Reading a Nanobody Interface, One Substitution at a Time

The target is the epsilon chain of ATP synthase from Eggerthellaceae, a part of the enzyme's rotating central stalk; the sequence shown may be only one domain of it.

Target sequence: MPKYRCVVAVPDRELYAGEVDYASIPGASGDYGVMSGHAGFVSMNRTGILSLWLDPQGAEKRQFLISGGVAQVIDDCLSVLPRFGIALDAIDAKAVETEAGKLREKIEQHAEAGSEADEAALQLDRDALAWCEEQLKAVRA

The binder is a nanobody, a single antibody domain that meets its target mainly through three loops, CDR1, CDR2 and CDR3. Both chains are numbered sequentially from their first residue.

Starting binder sequence: DVQLVESGGGLVQPGGSLRLSCAASESISRYNYMAWYRQGPGEQRELVAVIVSEKRSVYADSVKGRFTISRDNAKNMVYLLMSNLRPEDTAVYYCNRLDAEPWGQGTQVTVSS

Predicted starting complex, target first:
Amino acid sequence: MPKYRCVVAVPDRELYAGEVDYASIPGASGDYGVMSGHAGFVSMNRTGILSLWLDPQGAEKRQFLISGGVAQVIDDCLSVLPRFGIALDAIDAKAVETEAGKLREKIEQHAEAGSEADEAALQLDRDALAWCEEQLKAVRA
Amino acid sequence: DVQLVESGGGLVQPGGSLRLSCAASESISRYNYMAWYRQGPGEQRELVAVIVSEKRSVYADSVKGRFTISRDNAKNMVYLLMSNLRPEDTAVYYCNRLDAEPWGQGTQVTVSS
Repeated sequence: MPKYRCVVAVPDRELYAGEVDYASIPGASGDYGVMSGHAGFVSMNRTGILSLWLDPQGAEKRQFLISGGVAQVIDDCLSVLPRFGIALDAIDAKAVETEAGKLREKIEQHAEAGSEADEAALQLDRDALAWCEEQLKAVRA
Repeated sequence: DVQLVESGGGLVQPGGSLRLSCAASESISRYNYMAWYRQGPGEQRELVAVIVSEKRSVYADSVKGRFTISRDNAKNMVYLLMSNLRPEDTAVYYCNRLDAEPWGQGTQVTVSS
């Protein structure tokens, strides 16, 4: 099984760049696998585990929790560009709980503002809180 | 809600070029993802191009190397530069925040042979 190029990046930083044997991707229409020679596509992601195999048998893997954004295969190169993403082994549950608490307070303050609330900013805070909750769920598993 | 208005479509010969524009009613700098979709006759709307921040662009395989997405945050504009157009590119083209309501009316591109 030939290796192929894979990049994983969030808007502000790169999470992975290198060659892989196989990738399991959480797509909006269901999980799917990518091997070398896969037809070109672009697909929306759902929240889930991205698994990259660093050997043909999957004995060594890099795993990321991701949410949102897109994945693309073109010219035998896989790009996974989630809206949110983190290596599973990098999740710091204590830090995430603290951030979730701050976000809950901000959301409560926005709700109290009523018609003066910046609805787009509120939705961004809700999205960030949901991301914190997904991280906490992932570490408890 | 941000309103997005597409323009720049038209009738063009195969091999020709068009630049589509998308005007936003408010600042787009807060949206890291902006996208172009298209819908051909009797087809579902499909993702054509995405620009992530100002750094990365991804494209459907059918348009890679021919289409370029860009954004101008200062003018609240998103663009799709289309070159080497084919009859298969005939569709209504939509600008969007990546599969988010509301959708605009789109702009018709017709490539006639």

The site on the target is mostly strand and loop. Val42, Met44, Val70, Ile74 and Leu81 give it a greasy character, Pro11, Gly69 and Pro82 lie in loops, and Gln72 adds a polar spot. Charge sits at Glu14, Arg83 and Asp118, and a helical stretch contributes Ala120, Ala121 and Leu124. In the starting model, the binder's CDR1 reaches Pro11, Asp118 and the Pro82 region, CDR2 lies over Pro11, Glu14, Gln72 and Leu81, and CDR3 covers Met44, Gly69 and Val70. Framework residues Leu47, Asp61 and Lys64 touch Val42, Gly40 and Ile74.

Every structure and every verdict below is a prediction model's view of the interface, not a laboratory result. Each variant is compared with the reference, meaning the best design so far.

1. What happens when the binder's Tyr33, in CDR1, loses only its hydroxyl, as Tyr33Phe? This substitution is predicted to impair binding, by a large margin, and the reference stays as it is. In the reference, Tyr33 lies against the target's Pro11, Gly69, Pro82 and Arg83, and its side chain hydrogen-bonds to the backbone of Leu81 and Pro82. The model cannot settle on a placement for the variant, so no new contacts can be read. Phenylalanine keeps the ring but cannot make those hydrogen bonds, and their loss may be what costs this design.

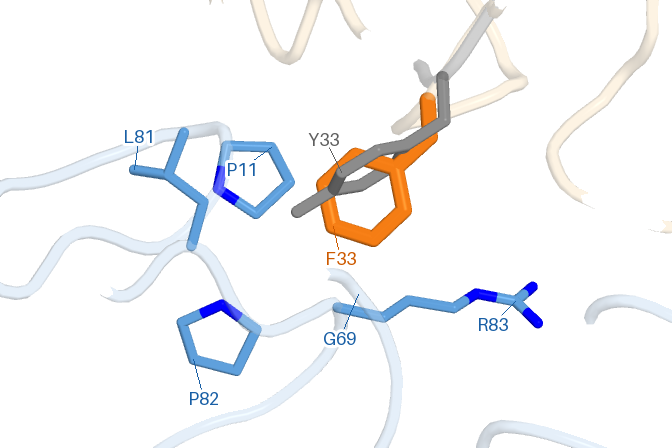
Close-up of the binder's Tyr33Phe, with the old side chain in gray, the new one in orange, and the target's Pro11, Gly69, Leu81, Pro82 and Arg83 in blue. These views use one predicted model apiece and draw its polar contacts as dashes; some don't hold up in repeat predictions, and the text doesn't count them.

2. Can CDR2 carry more bulk, with Val50Phe and Ser53Gln made together? The predicted effect is strongly negative, and neither substitution is kept. Before the change, both binder residues are minor players: Val50 grazes the target's Val70, and Ser53 makes slight contact with Pro11. Afterwards the model offers no trustworthy placement. Both new side chains are much larger than the old ones, so crowding is a reasonable inference, but the pair was changed together and the blame cannot be divided.

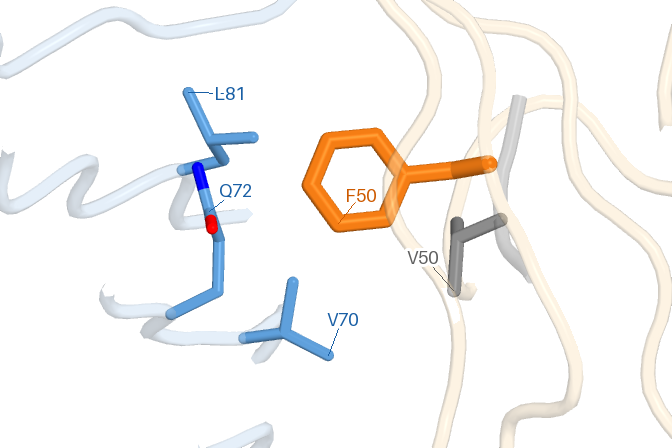
Close-up of the binder's Val50Phe, with the target's Val70, Gln72 and Leu81.

3. Does the edge of the site welcome leucine, through Tyr31Leu in CDR1 and Lys55Leu in CDR2? By the score this variant is far inferior to the reference, which therefore remains. Tyr31 only brushes the target's Ala120, and Lys55 only brushes Pro11. The variant has no reliable pose, and contacts this thin do not explain so large a drop. What is certain is that the pair removes an aromatic ring and a positive charge at once.

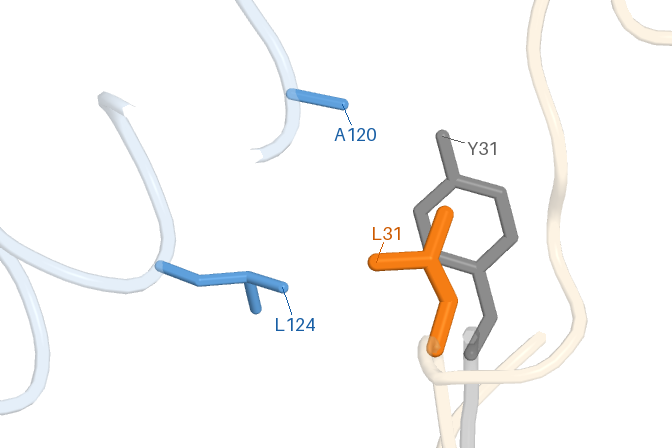
Close-up of the binder's Tyr31Leu, with the target's Ala120 and Leu124.

4. How does the interface respond to Ser53Gly in CDR2 combined with Asp99Trp in CDR3? Binding is predicted to be much weaker, and the reference is unchanged. Ser53 has its slight contact with the target's Pro11, while Asp99 lies against Met44. No dependable arrangement emerges for the variant. Tryptophan might seem a natural partner for a greasy methionine, but it is far larger than aspartate and carries no charge, so it may simply not fit the space the reference leaves there. The glycine could also contribute.

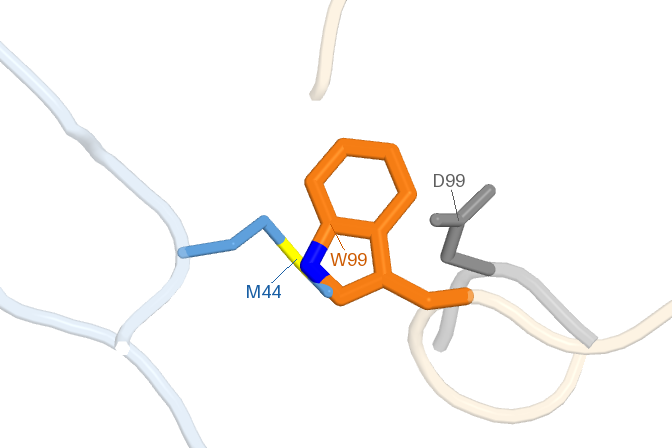
Close-up of the binder's Asp99Trp, laid onto the earlier design's pose, with the target's Met44.

5. If position 53 takes a greasy side chain instead, what becomes of Val50Phe plus Ser53Met? The predicted effect is again negative and large, so both positions revert. The starting contacts are the same light ones, Val50 with the target's Val70 and Ser53 with Pro11, and the model is again unsure where the binder sits. Phenylalanine at 50 is common to both failed pairs, which fits the idea that extra bulk is unwelcome there, though position 53 also gained bulk each time.

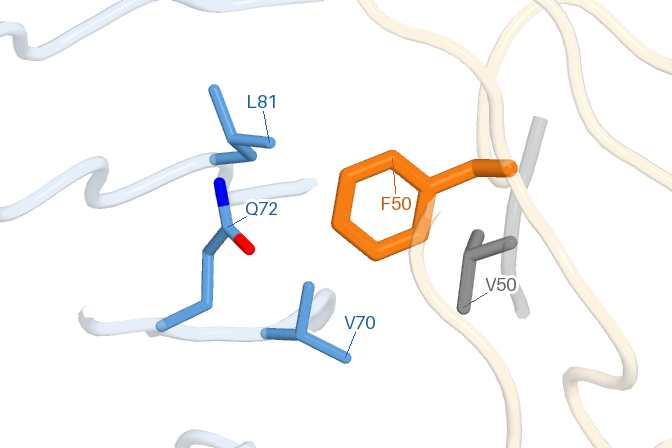
Close-up of the binder's Val50Phe, in the variant that also carries Ser53Met, with the target's Val70, Gln72 and Leu81.

6. What do Asn32Asp in CDR1 and Val58Ala in CDR2 do as a pair? The variant is predicted to improve binding, and it becomes the new reference with both substitutions carried forward. Asn32 rests on the target's Pro11 beforehand, whereas Asp32 has no lasting contact. Ala58 still lies against Gln72, as Val58 did, and the unchanged Val52 now reaches Leu81 as well. The smaller alanine may let CDR2 settle more closely, but the two substitutions are not separated, so neither can claim the gain.

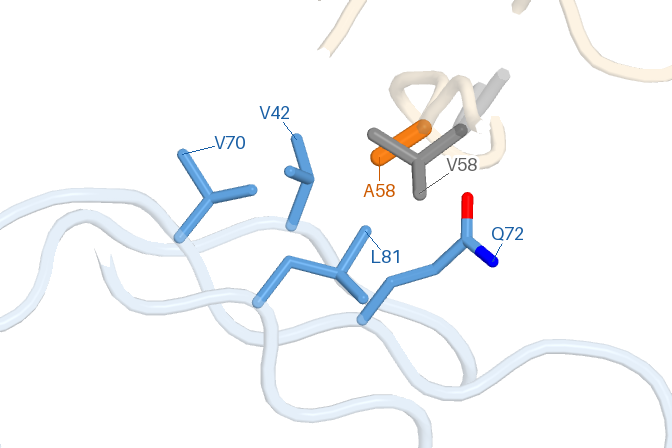
Close-up of the binder's Val58Ala, with the target's Val42, Val70, Gln72 and Leu81.

7. Is there room for a different acid at each end of the site, with Tyr59Asp in CDR2 and Asp99Glu in CDR3? This variant is far inferior by the score, and the reference holds. Tyr59 hydrogen-bonds to the target's Gln72 through its own backbone, and Asp99 lies against Met44. The model gives no convincing pose for the replacement pair. Since the bond at 59 does not use the side chain, its loss is not an obvious explanation; swapping a large aromatic ring for a small charged group is the more drastic of the two changes.

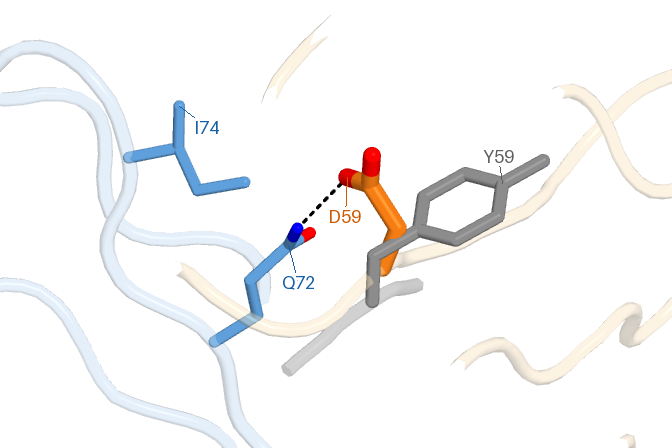
Close-up of the binder's Tyr59Asp, with the target's Gln72 and Ile74.

8. With alanine now at position 58, what does a longer, charged side chain do there, as Ala58Glu? It is predicted to impair binding severely, and Ala58 stays. Ala58 sits snugly against the target's Gln72, and with glutamate the model loses confidence in the whole arrangement. Because this is a single substitution, the result belongs to position 58 alone. The likely reason is that glutamate brings both length and a negative charge to a place where a small, neutral side chain already fits.

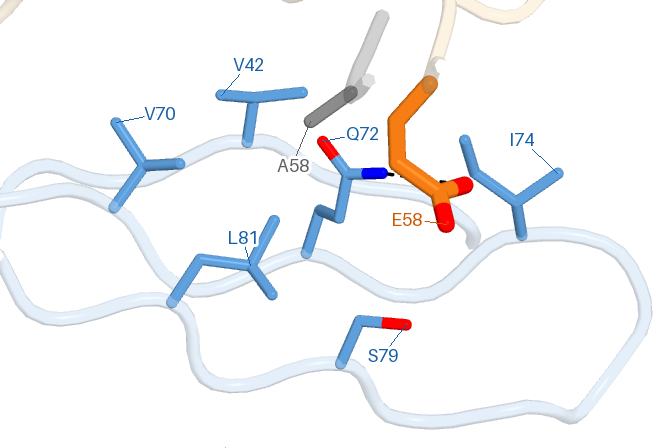
Close-up of the binder's Ala58Glu, with the target's Val42, Val70, Gln72, Ile74, Ser79 and Leu81.

9. Can CDR1 trade its charges for grease, through Arg30Met and Asp32Leu? The predicted effect is negative and large, so both charged residues remain. In this reference neither residue holds a lasting contact with the target, although Arg30 forms a salt bridge with the target's Asp118 in the starting model. The contacts therefore do not explain the result. One cautious inference is that methionine gives up a positive charge that could suit the acidic Asp118.

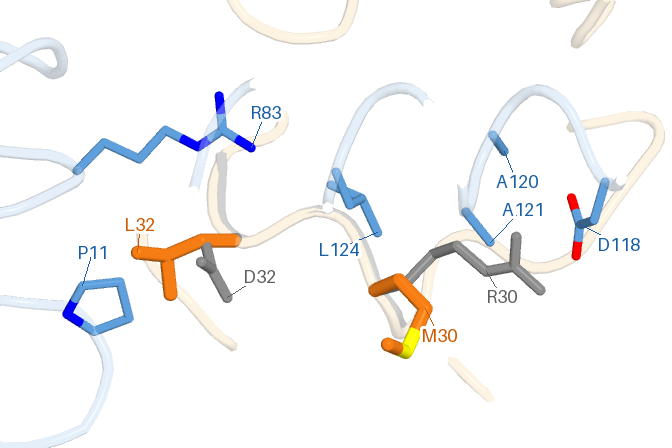
Close-up of the binder's Arg30Met and Asp32Leu, laid onto the earlier design's pose, with the target's Pro11, Arg83, Asp118, Ala120, Ala121 and Leu124.

10. Do small polar side chains serve at the same two places, as Tyr59Asn and Asp99Ser? The model ranks this variant well below the reference, which is retained. The contacts at stake are the backbone hydrogen bond from Tyr59 to the target's Gln72 and the contact of Asp99 with Met44. No clear pose replaces them. Asparagine is neutral, so charge cannot be the whole problem at 59; loss of the aromatic ring is common to both variants there, but position 99 changes each time too.

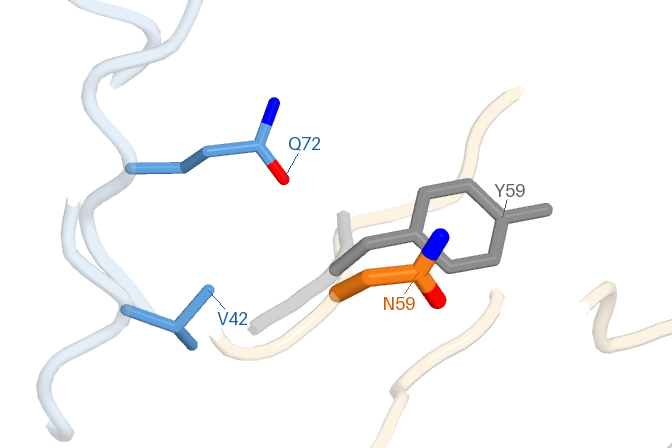
Close-up of the binder's Tyr59Asn, with the target's Val42 and Gln72.

11. What follows from placing branched, greasy residues in two loops, with Asp32Ile in CDR1 and Arg56Val in CDR2? Predicted binding falls sharply, and neither substitution is adopted. Asp32 has no stable partner on the target, but Arg56 lies against Ala9 and forms a salt bridge with Glu14. The variant's position is left uncertain. Valine is shorter and uncharged, so it cannot keep that salt bridge, a plausible part of the loss, with Asp32Ile as a possible second part.

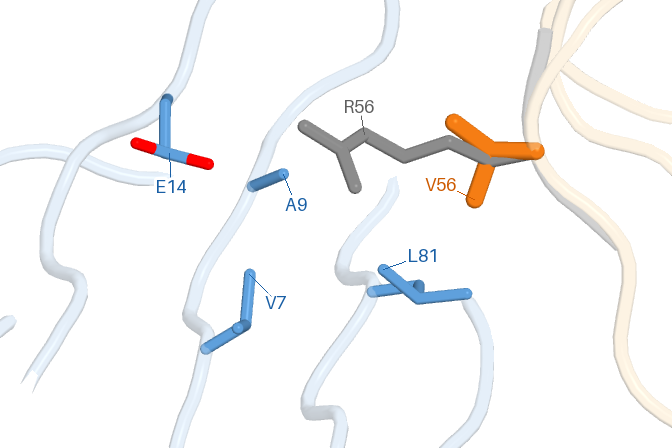
Close-up of the binder's Arg56Val, laid onto the earlier design's pose, with the target's Val7, Ala9, Glu14 and Leu81.

12. Can a non-aromatic residue stand in at position 33, in the pair Tyr33Leu and Ala58Asn? Far from matching the reference, the variant is predicted to bind much less well, and both changes are dropped. Tyr33 touches the target's Pro11, Gly69, Leu81, Pro82 and Arg83 and hydrogen-bonds to the backbone of Pro82, while Ala58 rests on Gln72. No pose can be trusted after the change. Leucine offers neither a ring nor a hydroxyl, and asparagine is larger and more polar than alanine; either may hurt.

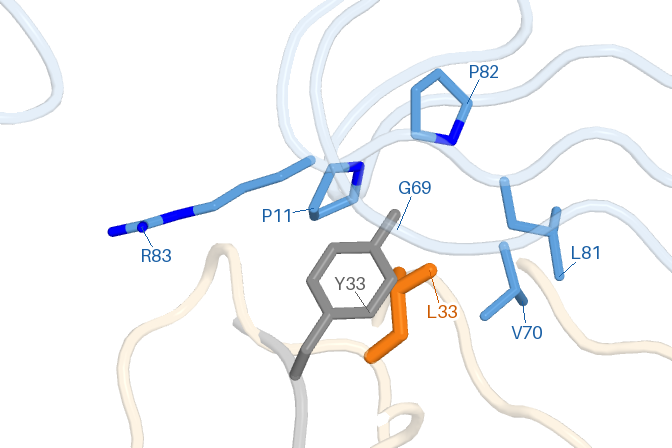
Close-up of the binder's Tyr33Leu, with the target's Pro11, Gly69, Val70, Leu81, Pro82 and Arg83.

13. What does Ser53Asn, a single substitution in CDR2, do beside the target's Pro11? It is superior by the score and becomes the new reference, so Asn53 is carried forward. Ser53 makes only slight contact with Pro11, whereas the side chain of Asn53 hydrogen-bonds to the backbone there. Val52 loses its contact with Leu81 in the same model, yet the balance is still favorable. The new hydrogen bond is the likely reason, since asparagine's polar amide extends a little further than serine's hydroxyl.

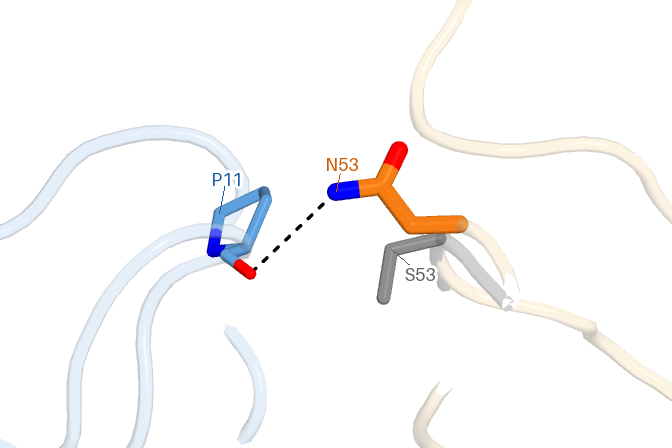
Close-up of the binder's Ser53Asn, with the target's Pro11.

14. How much does CDR2 depend on its arginine and tyrosine, tested by Arg56Gly with Tyr59Arg? The variant is predicted to be greatly impaired, and the reference is kept. Arg56 lies against the target's Ala9 and Leu81 and pairs with Glu14; Tyr59 supplies the backbone hydrogen bond to Gln72. The model no longer commits to an arrangement. Glycine has no side chain with which to keep Arg56's contacts, a fair inference for part of the loss, while the new arginine at 59 remains a second suspect.

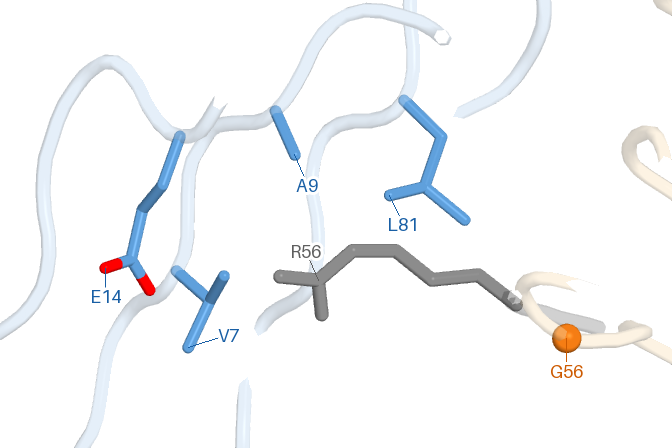
Close-up of the binder's Arg56Gly, with the target's Val7, Ala9, Glu14 and Leu81.

15. What happens when Tyr33Phe returns on the current background, now joined by Ser57Thr in CDR2? This variant is predicted to improve binding, and it becomes the reference with both substitutions. Tyr33's side-chain hydrogen bonds to the backbone of the target's Leu81, Pro82 and Arg83 disappear, but Phe33 rests on Pro11, Gly69, Leu81, Pro82 and Arg83, a wider set than before. Thr57 adds a light touch on Leu81 to the one on Gln72, and Arg56 loses its salt bridge with Glu14. Wider nonpolar contact may repay the lost polar bonds. Why the same change at 33 fails earlier is not settled, because both the background and the partner differ.

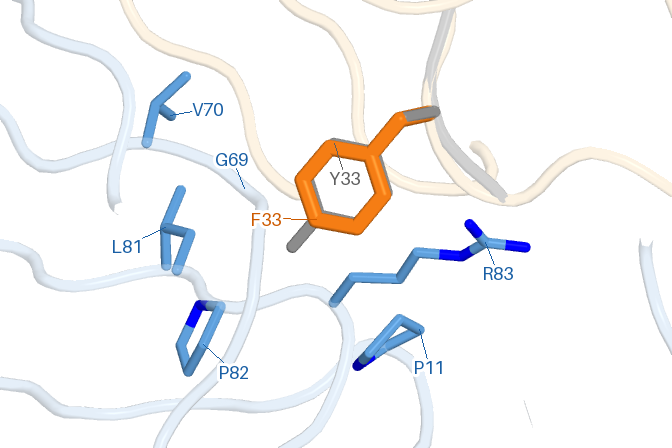
Close-up of the binder's Tyr33Phe, in the variant that also carries Ser57Thr, with the target's Pro11, Gly69, Val70, Leu81, Pro82 and Arg83.

The overall best design is this last one, which carries Asn32Asp, Tyr33Phe, Ser53Asn, Ser57Thr and Val58Ala. It is predicted to be far superior to the starting binder, with a confidently modelled interface.

Final binder sequence: DVQLVESGGGLVQPGGSLRLSCAASESISRYDFMAWYRQGPGEQRELVAVIVNEKRTAYADSVKGRFTISRDNAKNMVYLLMSNLRPEDTAVYYCNRLDAEPWGQGTQVTVSS

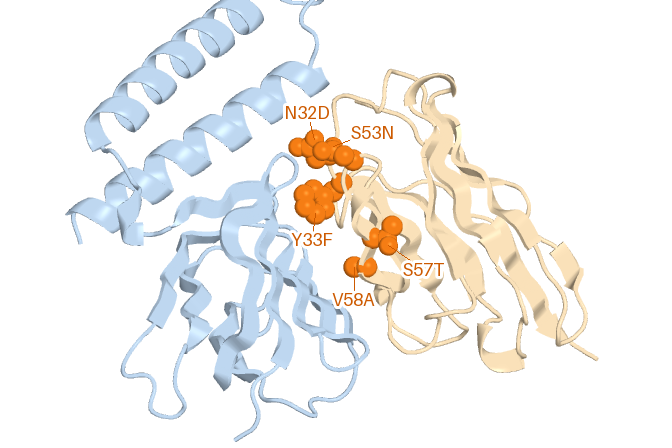
The whole final complex, with the target in pale blue, the binder in pale orange, and the side chains that differ from the start shown as orange spheres.

What does this target want from a binder? The predictions favor an aromatic residue at 33, set among Pro11, Gly69, Leu81, Pro82 and Arg83. The hydroxyl is dispensable in the final background but not, it seems, in the first. At 58 they favor a small, neutral side chain against Gln72: glutamate fails there on its own, and asparagine fails in a pair. At 53 they favor asparagine, whose side chain bonds to the backbone of Pro11; glutamine, methionine and glycine all fail, though always with a partner.

Other positions seem best left alone, with more doubt because their changes came in pairs. Val50 rests on Val70, and phenylalanine there fails twice. Tyr59 and Asp99 tolerate none of the replacements tried. Arg56 keeps its contacts with Ala9 and Leu81 in the final model even without its salt bridge. Arg30 pairs with Asp118 again, and Tyr31 lies against Leu124. Asp32 now touches Pro11, and greasy replacements there do poorly.

The things to avoid are added bulk or charge in the close-fitting middle of CDR2, and the assumption that a greasy surface always rewards a greasier binder. One open question is the binder's Glu26, which sits near Asp118 with the same charge and has not been varied.